# A minibinder against a Mov34/MPN/PAD-1 family protein

The target, a Mov34/MPN/PAD-1 family protein from Alphaproteobacteria: MTSLIYPLPACALGRTFKRLVFDARALDTLYSERQLKPSQPESGGQLLGTFSDDAVQIVTVTIPSRDDVRSRFGFARLQATEQAEIDEAFSAGLHYLGDWHSHPEYKPSPSSIDVITAKKLFRTSKSELRNFLMVIVGTSENASDLYVALVNGRRVRRLTQI

The starting binder, 86 residues long: MKKYPIGSPEWRKLNRKILERLFKLMEKYGVPKEEVDELREKANKSNLIIDELSKAKLQKAAKIVKKNLSLDEIEDFLFDGVDKEN

Backbone model:
Amino acid sequence: MTSLIYPLPACALGRTFKRLVFDARALDTLYSERQLKPSQPESGGQLLGTFSDDAVQIVTVTIPSRDDVRSRFGFARLQATEQAEIDEAFSAGLHYLGDWHSHPEYKPSPSSIDVITAKKLFRTSKSELRNFLMVIVGTSENASDLYVALVNGRRVRRLTQI
Amino acid sequence: MKKYPIGSPEWRKLNRKILERLFKLMEKYGVPKEEVDELREKANKSNLIIDELSKAKLQKAAKIVKKNLSLDEIEDFLFDGVDKEN
């Protein structure tokens, strides 16, 4: 996939960043993890990236571990793994920017639980960011259908492509 | 209440406290106690309930609570005393 760009409101992720950019490789990973079959579980992970002059760039997304662990972990153990993955990414010059997950519907929107979970994550987590990203990928192939939002402790603000 | 590094013991304790408030709302508004206790047990083991089965059960229970409270009212209860800003 080609890259995807969203304009950012002032101070959305800090300072004066004006653009949020999804690298093509990050997009390819997101769209490969779509829940397209009834037998597929929900997928999700972290959004990792870099800061440049006026852009926040999502370089990589993590995916659920492929290890065949016989447990009901789903994403239940992601929190411990997430910290280790966050620490490893930081050592490689990548910063935690937020979370993503899949939805089985064509055009995704967050559930009440998604909103509560995202706000809880922001309110409880130490970070320099003024908002976290929440990204939801549905079954649509159209990049314009991706749900991309800024989340802080008070509100969810969906970003629109221009 | 302060913010903590993701995955730290303090972070897990705070997140579990907020989840327990959600479970108490579910009990108050008529979610069967057995169903809430199953969710509670899972949350106690993991600190995060994001597996597909647990998330669907949480969403179903949240619909029951939303018959009585708006999302804003639910959030006000859940996050009472929890820092709203970075």
């Amino acid at each position: 996939m080609t890259s995807l760009i969203y304009p950012l409101p002032a101070c959305a992720l800090g300072r004066t960043f004006k653009r949020l950019v999804f690298d093509a490789r990050a997009l390819d990973t997101l769209y490969s993890e779509r829940q397209l079959k009834p037998s597929q579980p929900e997928s999700g992970g972290q959004l990792l990236g870099t800061f440049s002059d006026d852009a926040v760039q999502i370089v990589t997304v993590t995916i659920p571990s492929r290890d065949d662990v016989r447990s009901r972990f789903g994403f239940a153990r992601l929190q411990a793994t997430e910290q280790a993955e966050i620490d490893e990414a930081f050592s490689a010059g990548l910063h935690y920017l937020g979370d993503w997950h899949s939805h089985p519907e064509y055009k995704p929107s967050p559930s009440s639980i998604d909103v509560i979970t995202a706000k809880k994550l922001f309110r409880t987590s130490k970070s320099e960011l003024r908002n976290f990203l929440m990204v939801i990928v549905g079954t649509s192939e159209n990049a314009s259908d991706l749900y991309v939002a800024l989340v802080n402790g008070r509100r969810v603000r969906r970003l629109t492509q221009i | 209440m302060k913010k903590y590094p993701i995955g730290s013991p303090e972070w897990r304790k705070l997140n579990r406290k907020i989840l327990e408030r959600l479970f108490k709302l579910m009990e108050k508004y008529g979610v069967p106690k057995e169903e809430v206790d199953e969710l509670r047990e899972k949350a106690n083991k993991s600190n995060l309930i994001i597996d597909e089965l647990s998330k669907a059960k949480l969403q179903k229970a949240a619909k029951i609570v939303k018959k009585n409270l708006s999302l804003d009212e639910i959030e006000d209860f859940l996050f009472d005393g929890v820092d709203k800003e970075n």

The site centers on a target helix running from Ser112 to Thr124. Binder helices 3 and 4 cover its hydrophobic Ile113, Val115 and Ile116, while binder helix 1 meets Lys120 and Thr124. The binder's N-terminal loop lies along the target's Phe122 to Lys126.

Structures and outcomes are all computed, not measured, with each effect inferred by comparing modelled interfaces. Each step mutates the parent sequence, meaning the best design so far.

## In and around the binder's central loop

Problem: What happens when we change serine 54 to aspartate, just before binder helix 3?

Solution: Predicted affinity is far lower, and the binder has no reliable placement. Ser54 has no stable target contact, so the contacts offer no explanation. The added charge may disturb the loop, or repel the acidic target residues that neighboring Lys55 pairs with.

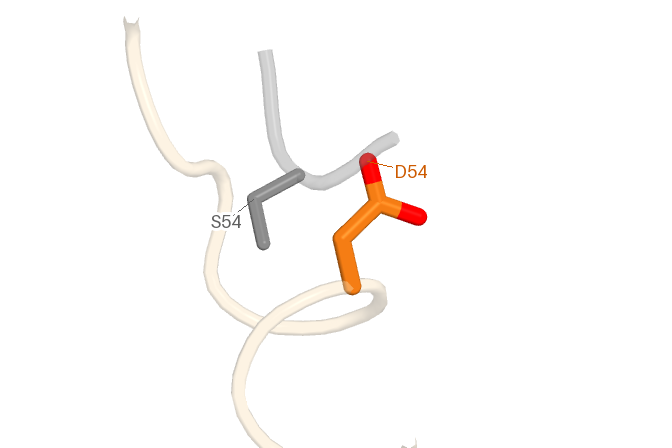
Serine 54 to aspartate, with the old side chain gray and the new one orange; target residues, blue in these close-ups, are too distant to appear. In every panel, a dashed line is a polar contact in that particular model; a bond that most other predictions lack is treated as absent in the text.

Problem: And the same exchange in binder helix 2, serine 46 to aspartate?

Solution: Again predicted affinity is much lower, with no trustworthy model of the complex. Ser46 also lacks a lasting contact, leaving the cause open. A residue can evidently matter without gripping the target.

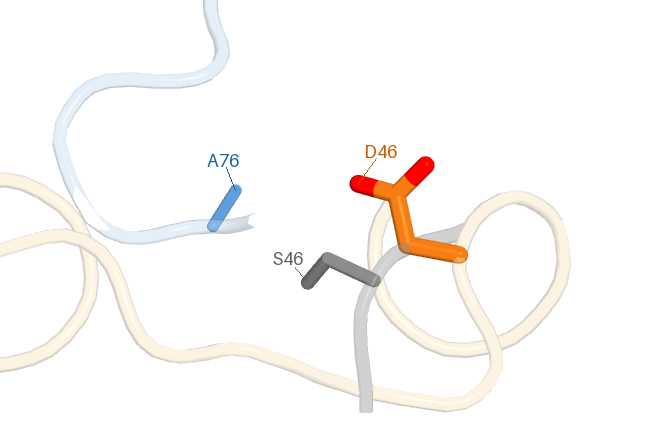
Serine 46 to aspartate, overlaid on the parent pose near target Ala76.

Problem: What does isoleucine 50 to valine do in the central loop?

Solution: It leaves predicted affinity far lower. Ile50 rests against the target's Phe75, whereas the valine variant finds no convincing pose. Valine keeps the branched, nonpolar character but is one carbon shorter, so reach may be what counts.

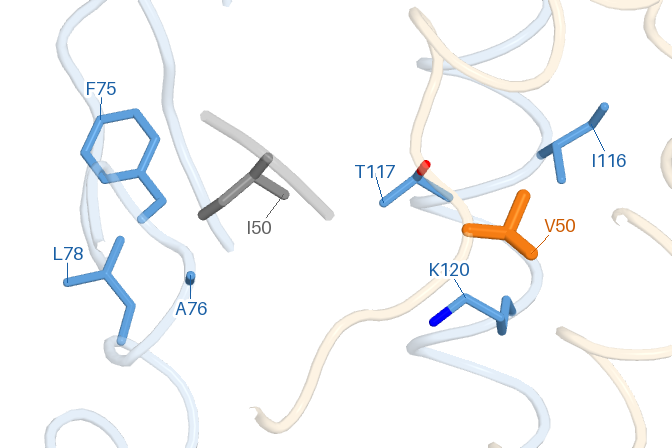
Isoleucine 50 to valine, overlaid on the parent pose with target Phe75, Ile116 and Lys120.

## Along the target helix

Problem: How does binder helix 1 respond to asparagine 15 to glycine?

Solution: Predicted affinity ends up much lower, and the pose becomes uncertain. Asn15 packs against and hydrogen-bonds to both Lys120 and Thr124 of the target. Glycine has no side chain for either job and tends to destabilize helices, so both effects could contribute.

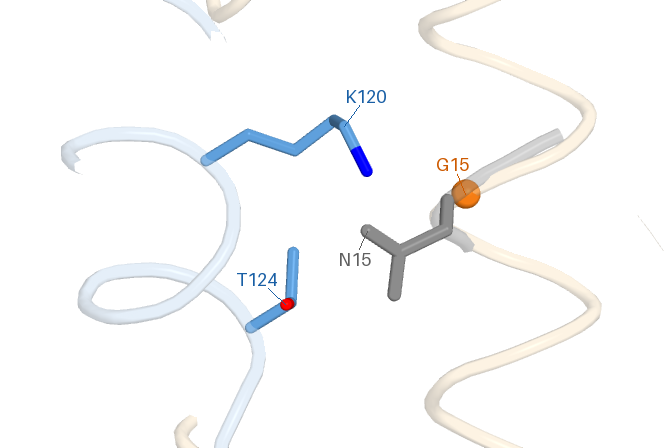
Asparagine 15 to glycine, overlaid on the parent pose with target Lys120 and Thr124.

Problem: Near the binder's C-terminus, what follows from valine 82 to isoleucine?

Solution: Predicted affinity is about the same, and we keep the parent sequence. Val82 leans on the target's Arg123, while isoleucine holds no consistent contact. Elsewhere, binder Ile6 picks up target Ile86. Either the changes offset each other or neither matters much.

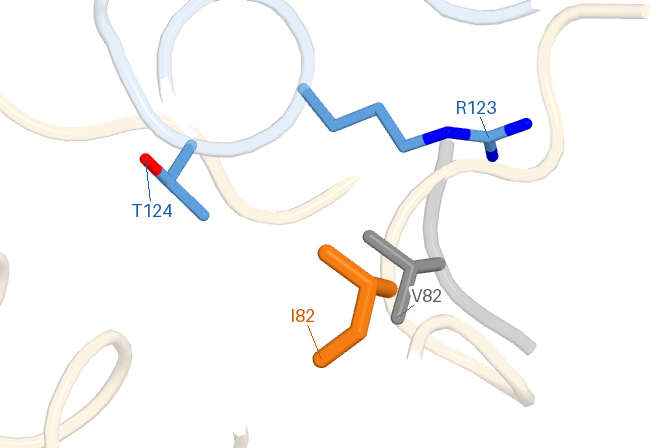
Valine 82 to isoleucine, beside target Arg123 and Thr124.

Problem: What should we expect from glutamate 75 to aspartate in binder helix 4?

Solution: The model gives a far lower affinity and cannot place the binder with confidence. Glu75 lies against the target's Lys119 and forms a salt bridge with it. Aspartate keeps the charge, but it is one methylene shorter and less suited to a helix. Charge alone appears insufficient.

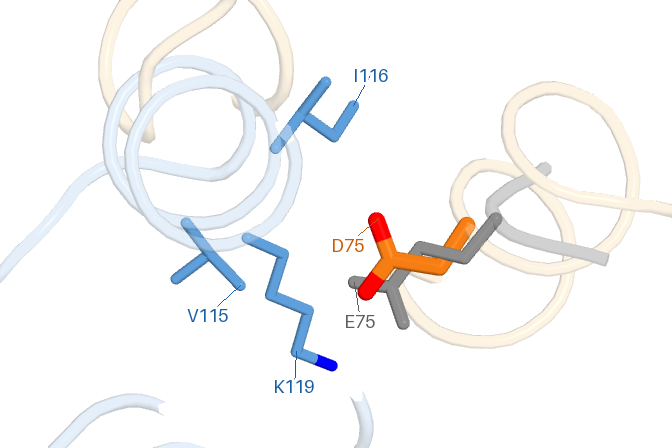
Glutamate 75 to aspartate, overlaid on the parent pose with target Val115, Ile116 and Lys119.

Problem: What about lysine 55 to methionine in binder helix 3?

Solution: Here too predicted affinity is much lower, and no dependable pose emerges. Lys55 forms salt bridges with two target acids, Glu42 and Asp114. Methionine is similarly long and flexible but neutral, which suggests that this acidic pair needs a positive partner.

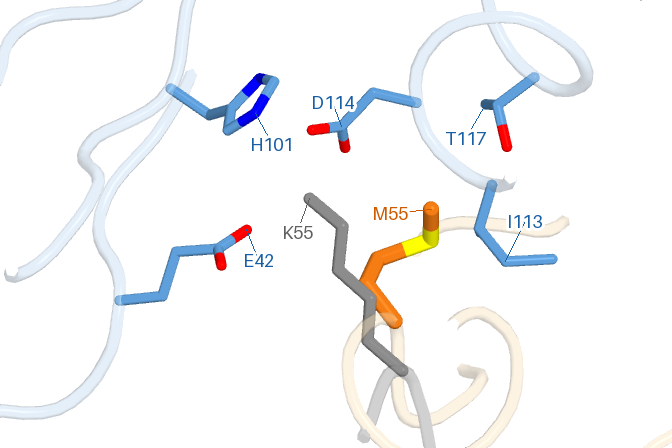
Lysine 55 to methionine, overlaid on the parent pose with target Glu42, His101 and Asp114.

Problem: In the binder's tail, what is the effect of glutamate 85 to aspartate?

Solution: Predicted affinity hardly moves, so the parent sequence stays. Glu85 has no regular partner, and aspartate only grazes target Phe122. Binder Ile6 and Leu19 gain packing against target Ile86 and Lys120, respectively, but binder Glu52 approaches the like-charged target Glu42. Unlike position 75, this position tolerates the shorter acid, probably because it has no salt bridge to preserve.

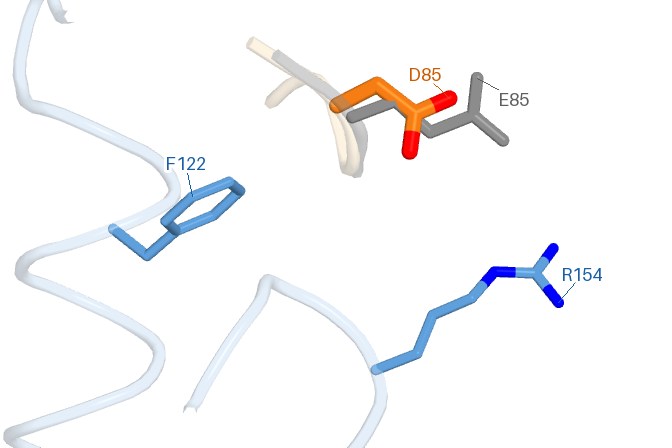
Glutamate 85 to aspartate, with target Phe122 and Arg154.

## Binder helices 3 and 2

Problem: How does leucine 58 to valine fare in helix 3?

Solution: Predicted affinity is lower. Both side chains pack against target Ile113, and binder Ile6 again gains target Ile86, so no lost partner explains the result. The smaller valine may cover Ile113 less fully, and its branching next to the backbone suits a helix less well.

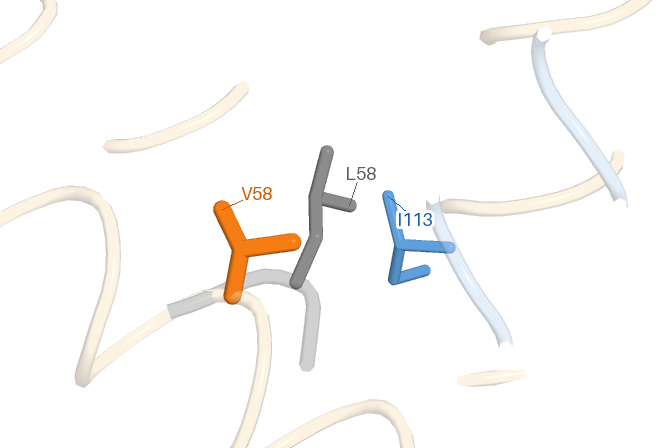
Leucine 58 to valine, beside target Ile113.

Problem: Further along that helix, what comes of lysine 66 to glutamine?

Solution: Predicted affinity is higher, and this variant becomes the parent sequence. Glutamine keeps the hydrogen bond that lysine makes to target Ser112. The contact between binder Ile6 and target Ile86 appears too, but it has already turned up in steps that brought no gain. Perhaps a neutral amide serves this hydroxyl at less cost, since a charged group is harder to pull out of water.

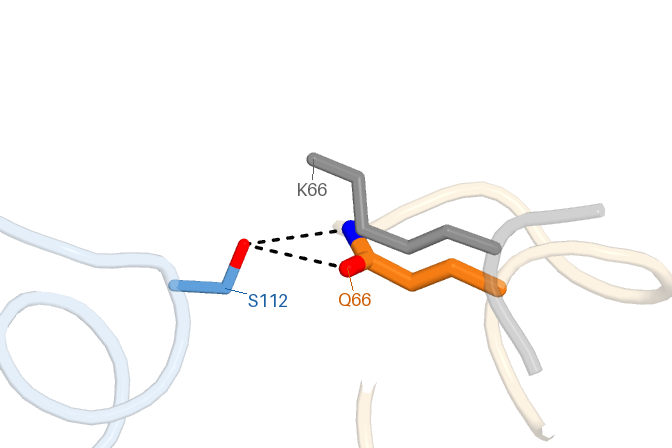
Lysine 66 to glutamine, beside target Ser112.

Problem: What if we reverse a charge in binder helix 2, with lysine 42 to glutamate?

Solution: The predicted affinity is higher again, and the mutation joins Gln66 in the parent sequence. Neither side chain holds a contact with the target, but the pose shifts. Binder Asp51 gains a salt bridge to target Lys120, and binder Gln59 hydrogen-bonds to the backbone of target Ile113. The benefit seems indirect, possibly because a more negative binder sits better against this lysine-bearing helix.

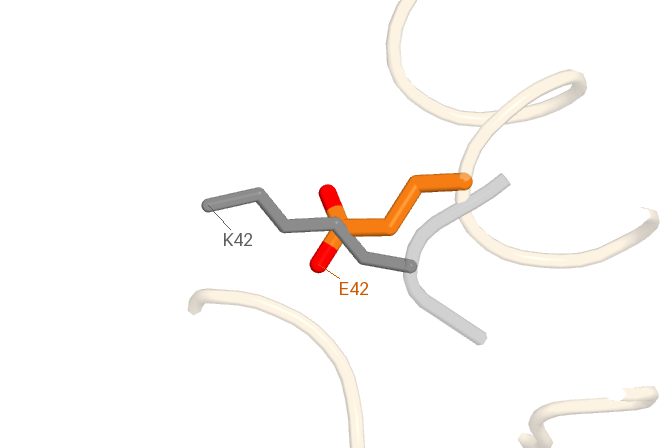
Lysine 42 to glutamate in the binder, with no target residue near enough to draw.

## Binder loops and the start of helix 1

Problem: In the N-terminal loop, what does isoleucine 6 to valine do?

Solution: Predicted affinity is far lower. In the parent sequence, Ile6 nestles among the target's Ile86, Tyr96, Leu121 and Ser125. Valine loses that packing and shows only a backbone hydrogen bond to target Gln83, while binder Val82 loses target Arg123. The shorter side chain probably underfills a largely hydrophobic pocket.

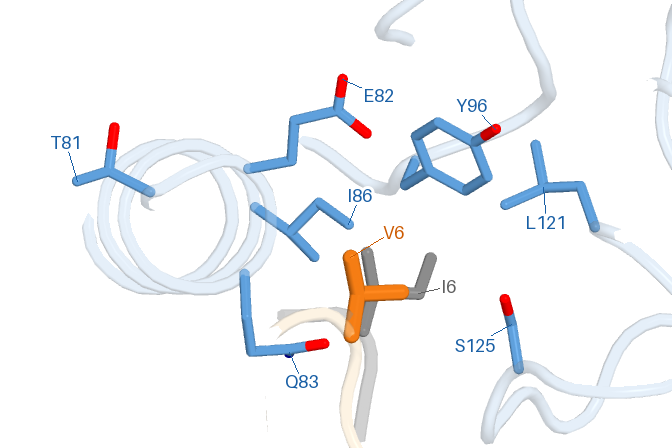
Isoleucine 6 to valine, with target Gln83, Ile86, Tyr96, Leu121 and Ser125.

Problem: Back in the central loop, what happens with glutamate 52 to asparagine?

Solution: The result is a lower predicted affinity. Glu52 has no persistent target contact, and asparagine just brushes the target's Glu42 in a shifted pose. We might expect removing an acid near another acid to help, so these contacts do not explain the loss. The glutamate may instead support the loop's shape or the binder's charge balance.

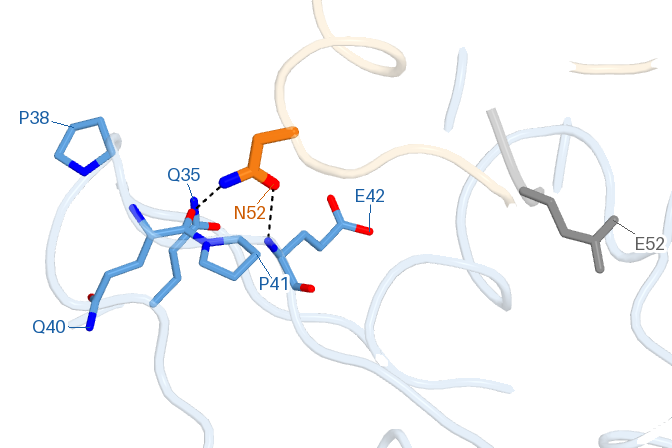
Glutamate 52 to asparagine, with the old binder overlaid on the new pose near target Gln40, Pro41 and Glu42.

Problem: In binder helix 1, how does tryptophan 11 to tyrosine turn out?

Solution: Predicted affinity is much lower, and the placement is no longer reliable. Trp11 both packs against and hydrogen-bonds to target Thr124 and Ser125. Tyrosine is also aromatic and can donate a hydrogen bond, but its smaller ring and differently placed donor probably cannot reproduce that fit.

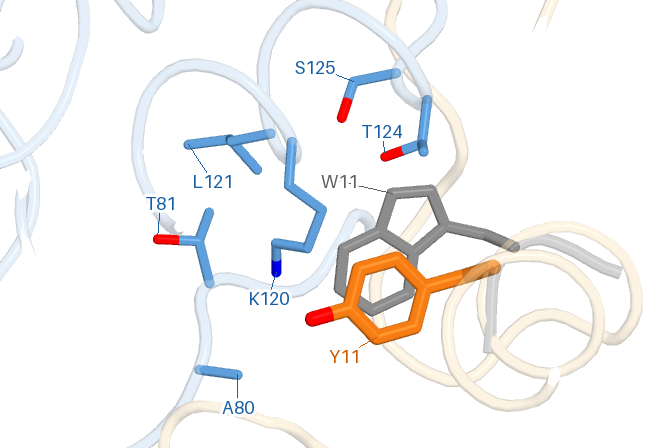
Tryptophan 11 to tyrosine, overlaid on the parent pose with target Leu121, Thr124 and Ser125.

Problem: What does the binder's N-terminal loop make of isoleucine 6 to tryptophan?

Solution: Far lower affinity is predicted, without a credible pose. The pocket that holds Ile6, lined by target Ile86, Tyr96, Leu121 and Ser125, may have no room for a rigid double ring. Together with valine, this suggests that fit matters more than hydrophobicity alone.

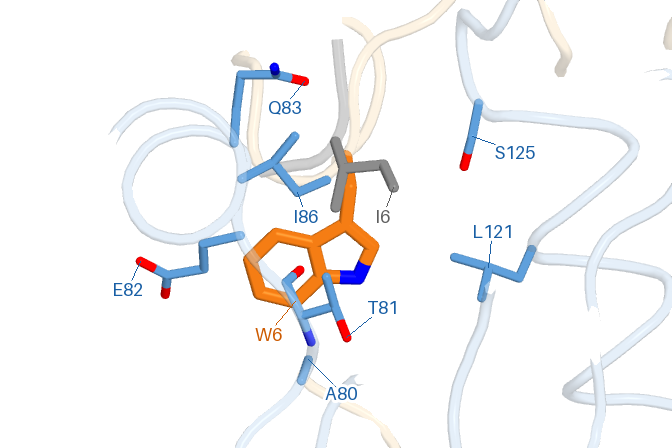
Isoleucine 6 to tryptophan, overlaid on the parent pose with target Gln83, Ile86 and Leu121.

Problem: And a single ring there, isoleucine 6 to tyrosine?

Solution: Predicted affinity is again far lower, and the model settles on no firm arrangement. Tyrosine would put a long, flat side chain with a polar tip where isoleucine packs compactly. With one smaller and two larger replacements all faring poorly, the pocket seems selective for size and shape.

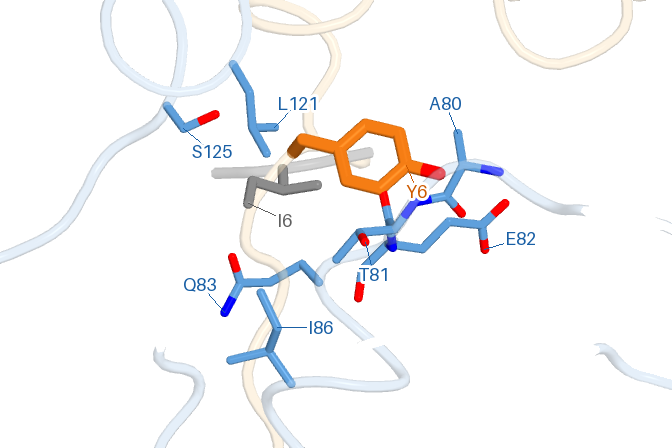
Isoleucine 6 to tyrosine, overlaid on the parent pose with target Gln83, Ile86 and Leu121.

Problem: Next door in the binder, what follows from proline 5 to leucine?

Solution: Predicted affinity is essentially unchanged, and the parent sequence stands. Pro5 only skims target Gln83 and Lys126. Leucine packs against Lys126, and binder Asp83 gains a salt bridge to target Arg123. These additions may be too exposed to count for much, or may be offset by losing proline's rigidity.

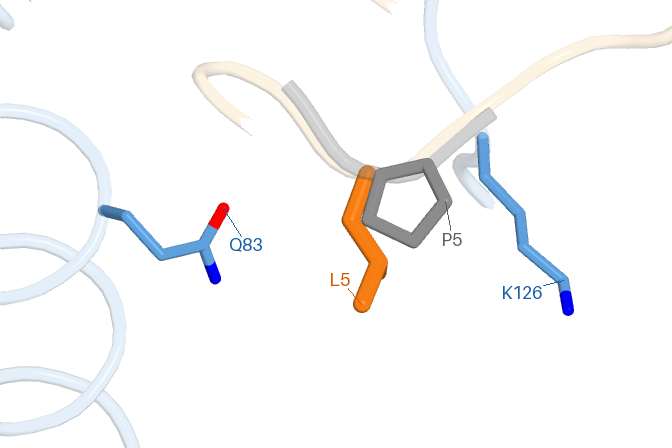
Proline 5 to leucine, with target Gln83 and Lys126.

Problem: What happens in binder helix 1 with tryptophan 11 to glutamine?

Solution: Affinity is predicted to be much lower, with no convincing complex. Glutamine can form hydrogen bonds but lacks the broad surface that Trp11 lays against target Thr124 and Ser125. Since tyrosine also fares poorly, the position seems to need tryptophan's particular combination of surface and donor geometry.

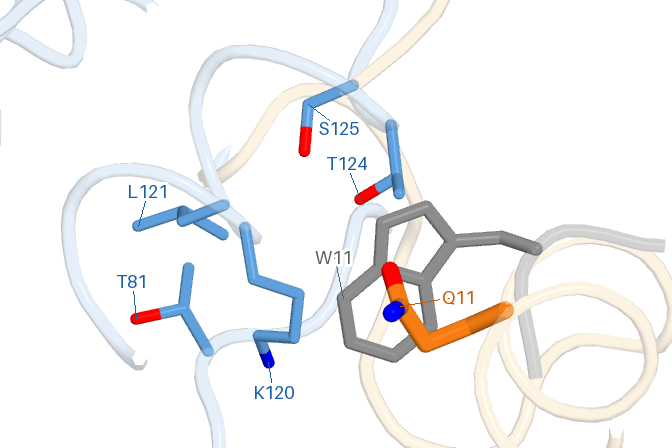
Tryptophan 11 to glutamine, overlaid on the parent pose with target Leu121, Thr124 and Ser125.

## The whole interface

The best design carries two mutations, lysine 66 to glutamine and lysine 42 to glutamate. Its predicted affinity is far higher than that of the starting binder, and its interface is modelled with confidence.

The final sequence: MKKYPIGSPEWRKLNRKILERLFKLMEKYGVPKEEVDELREEANKSNLIIDELSKAKLQKAAKIVQKNLSLDEIEDFLFDGVDKEN

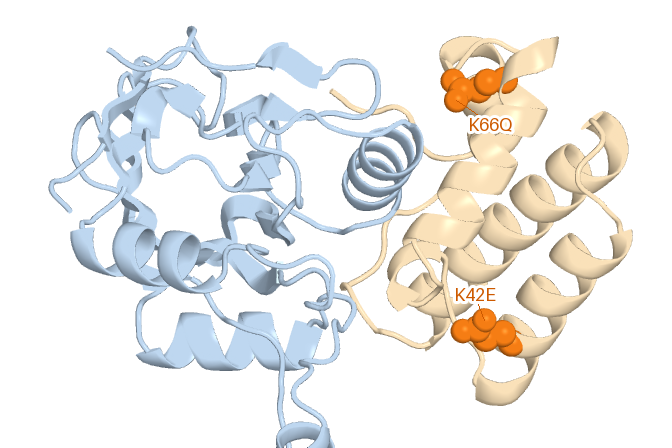
The final complex, with the target pale blue, the binder pale orange and the mutated side chains as orange spheres.

What does this target want from a binder? The predictions favor closely fitted hydrophobic side chains: isoleucine at binder position 6 for the pocket around target Ile86 and Leu121, tryptophan at 11 against target Thr124 and Ser125, isoleucine at 50, and leucine at 58 over target Ile113.

They also favor polar groups with the right charge and reach. Binder Asn15 meets target Lys120 and Thr124, binder Lys55 pairs with target Glu42 and Asp114, and binder Glu75 reaches target Lys119. Neutral glutamine at 66 is preferred to lysine beside target Ser112. Away from direct contact, glutamate is favored at binder positions 42 and 52.

The changes to avoid, by these predictions, are shortening the fitted side chains, placing tryptophan or tyrosine at position 6, neutralizing Lys55, and putting aspartate at 46 or 54. Binder positions 5, 82 and 85 tolerate the mutations tried, but with no predicted gain.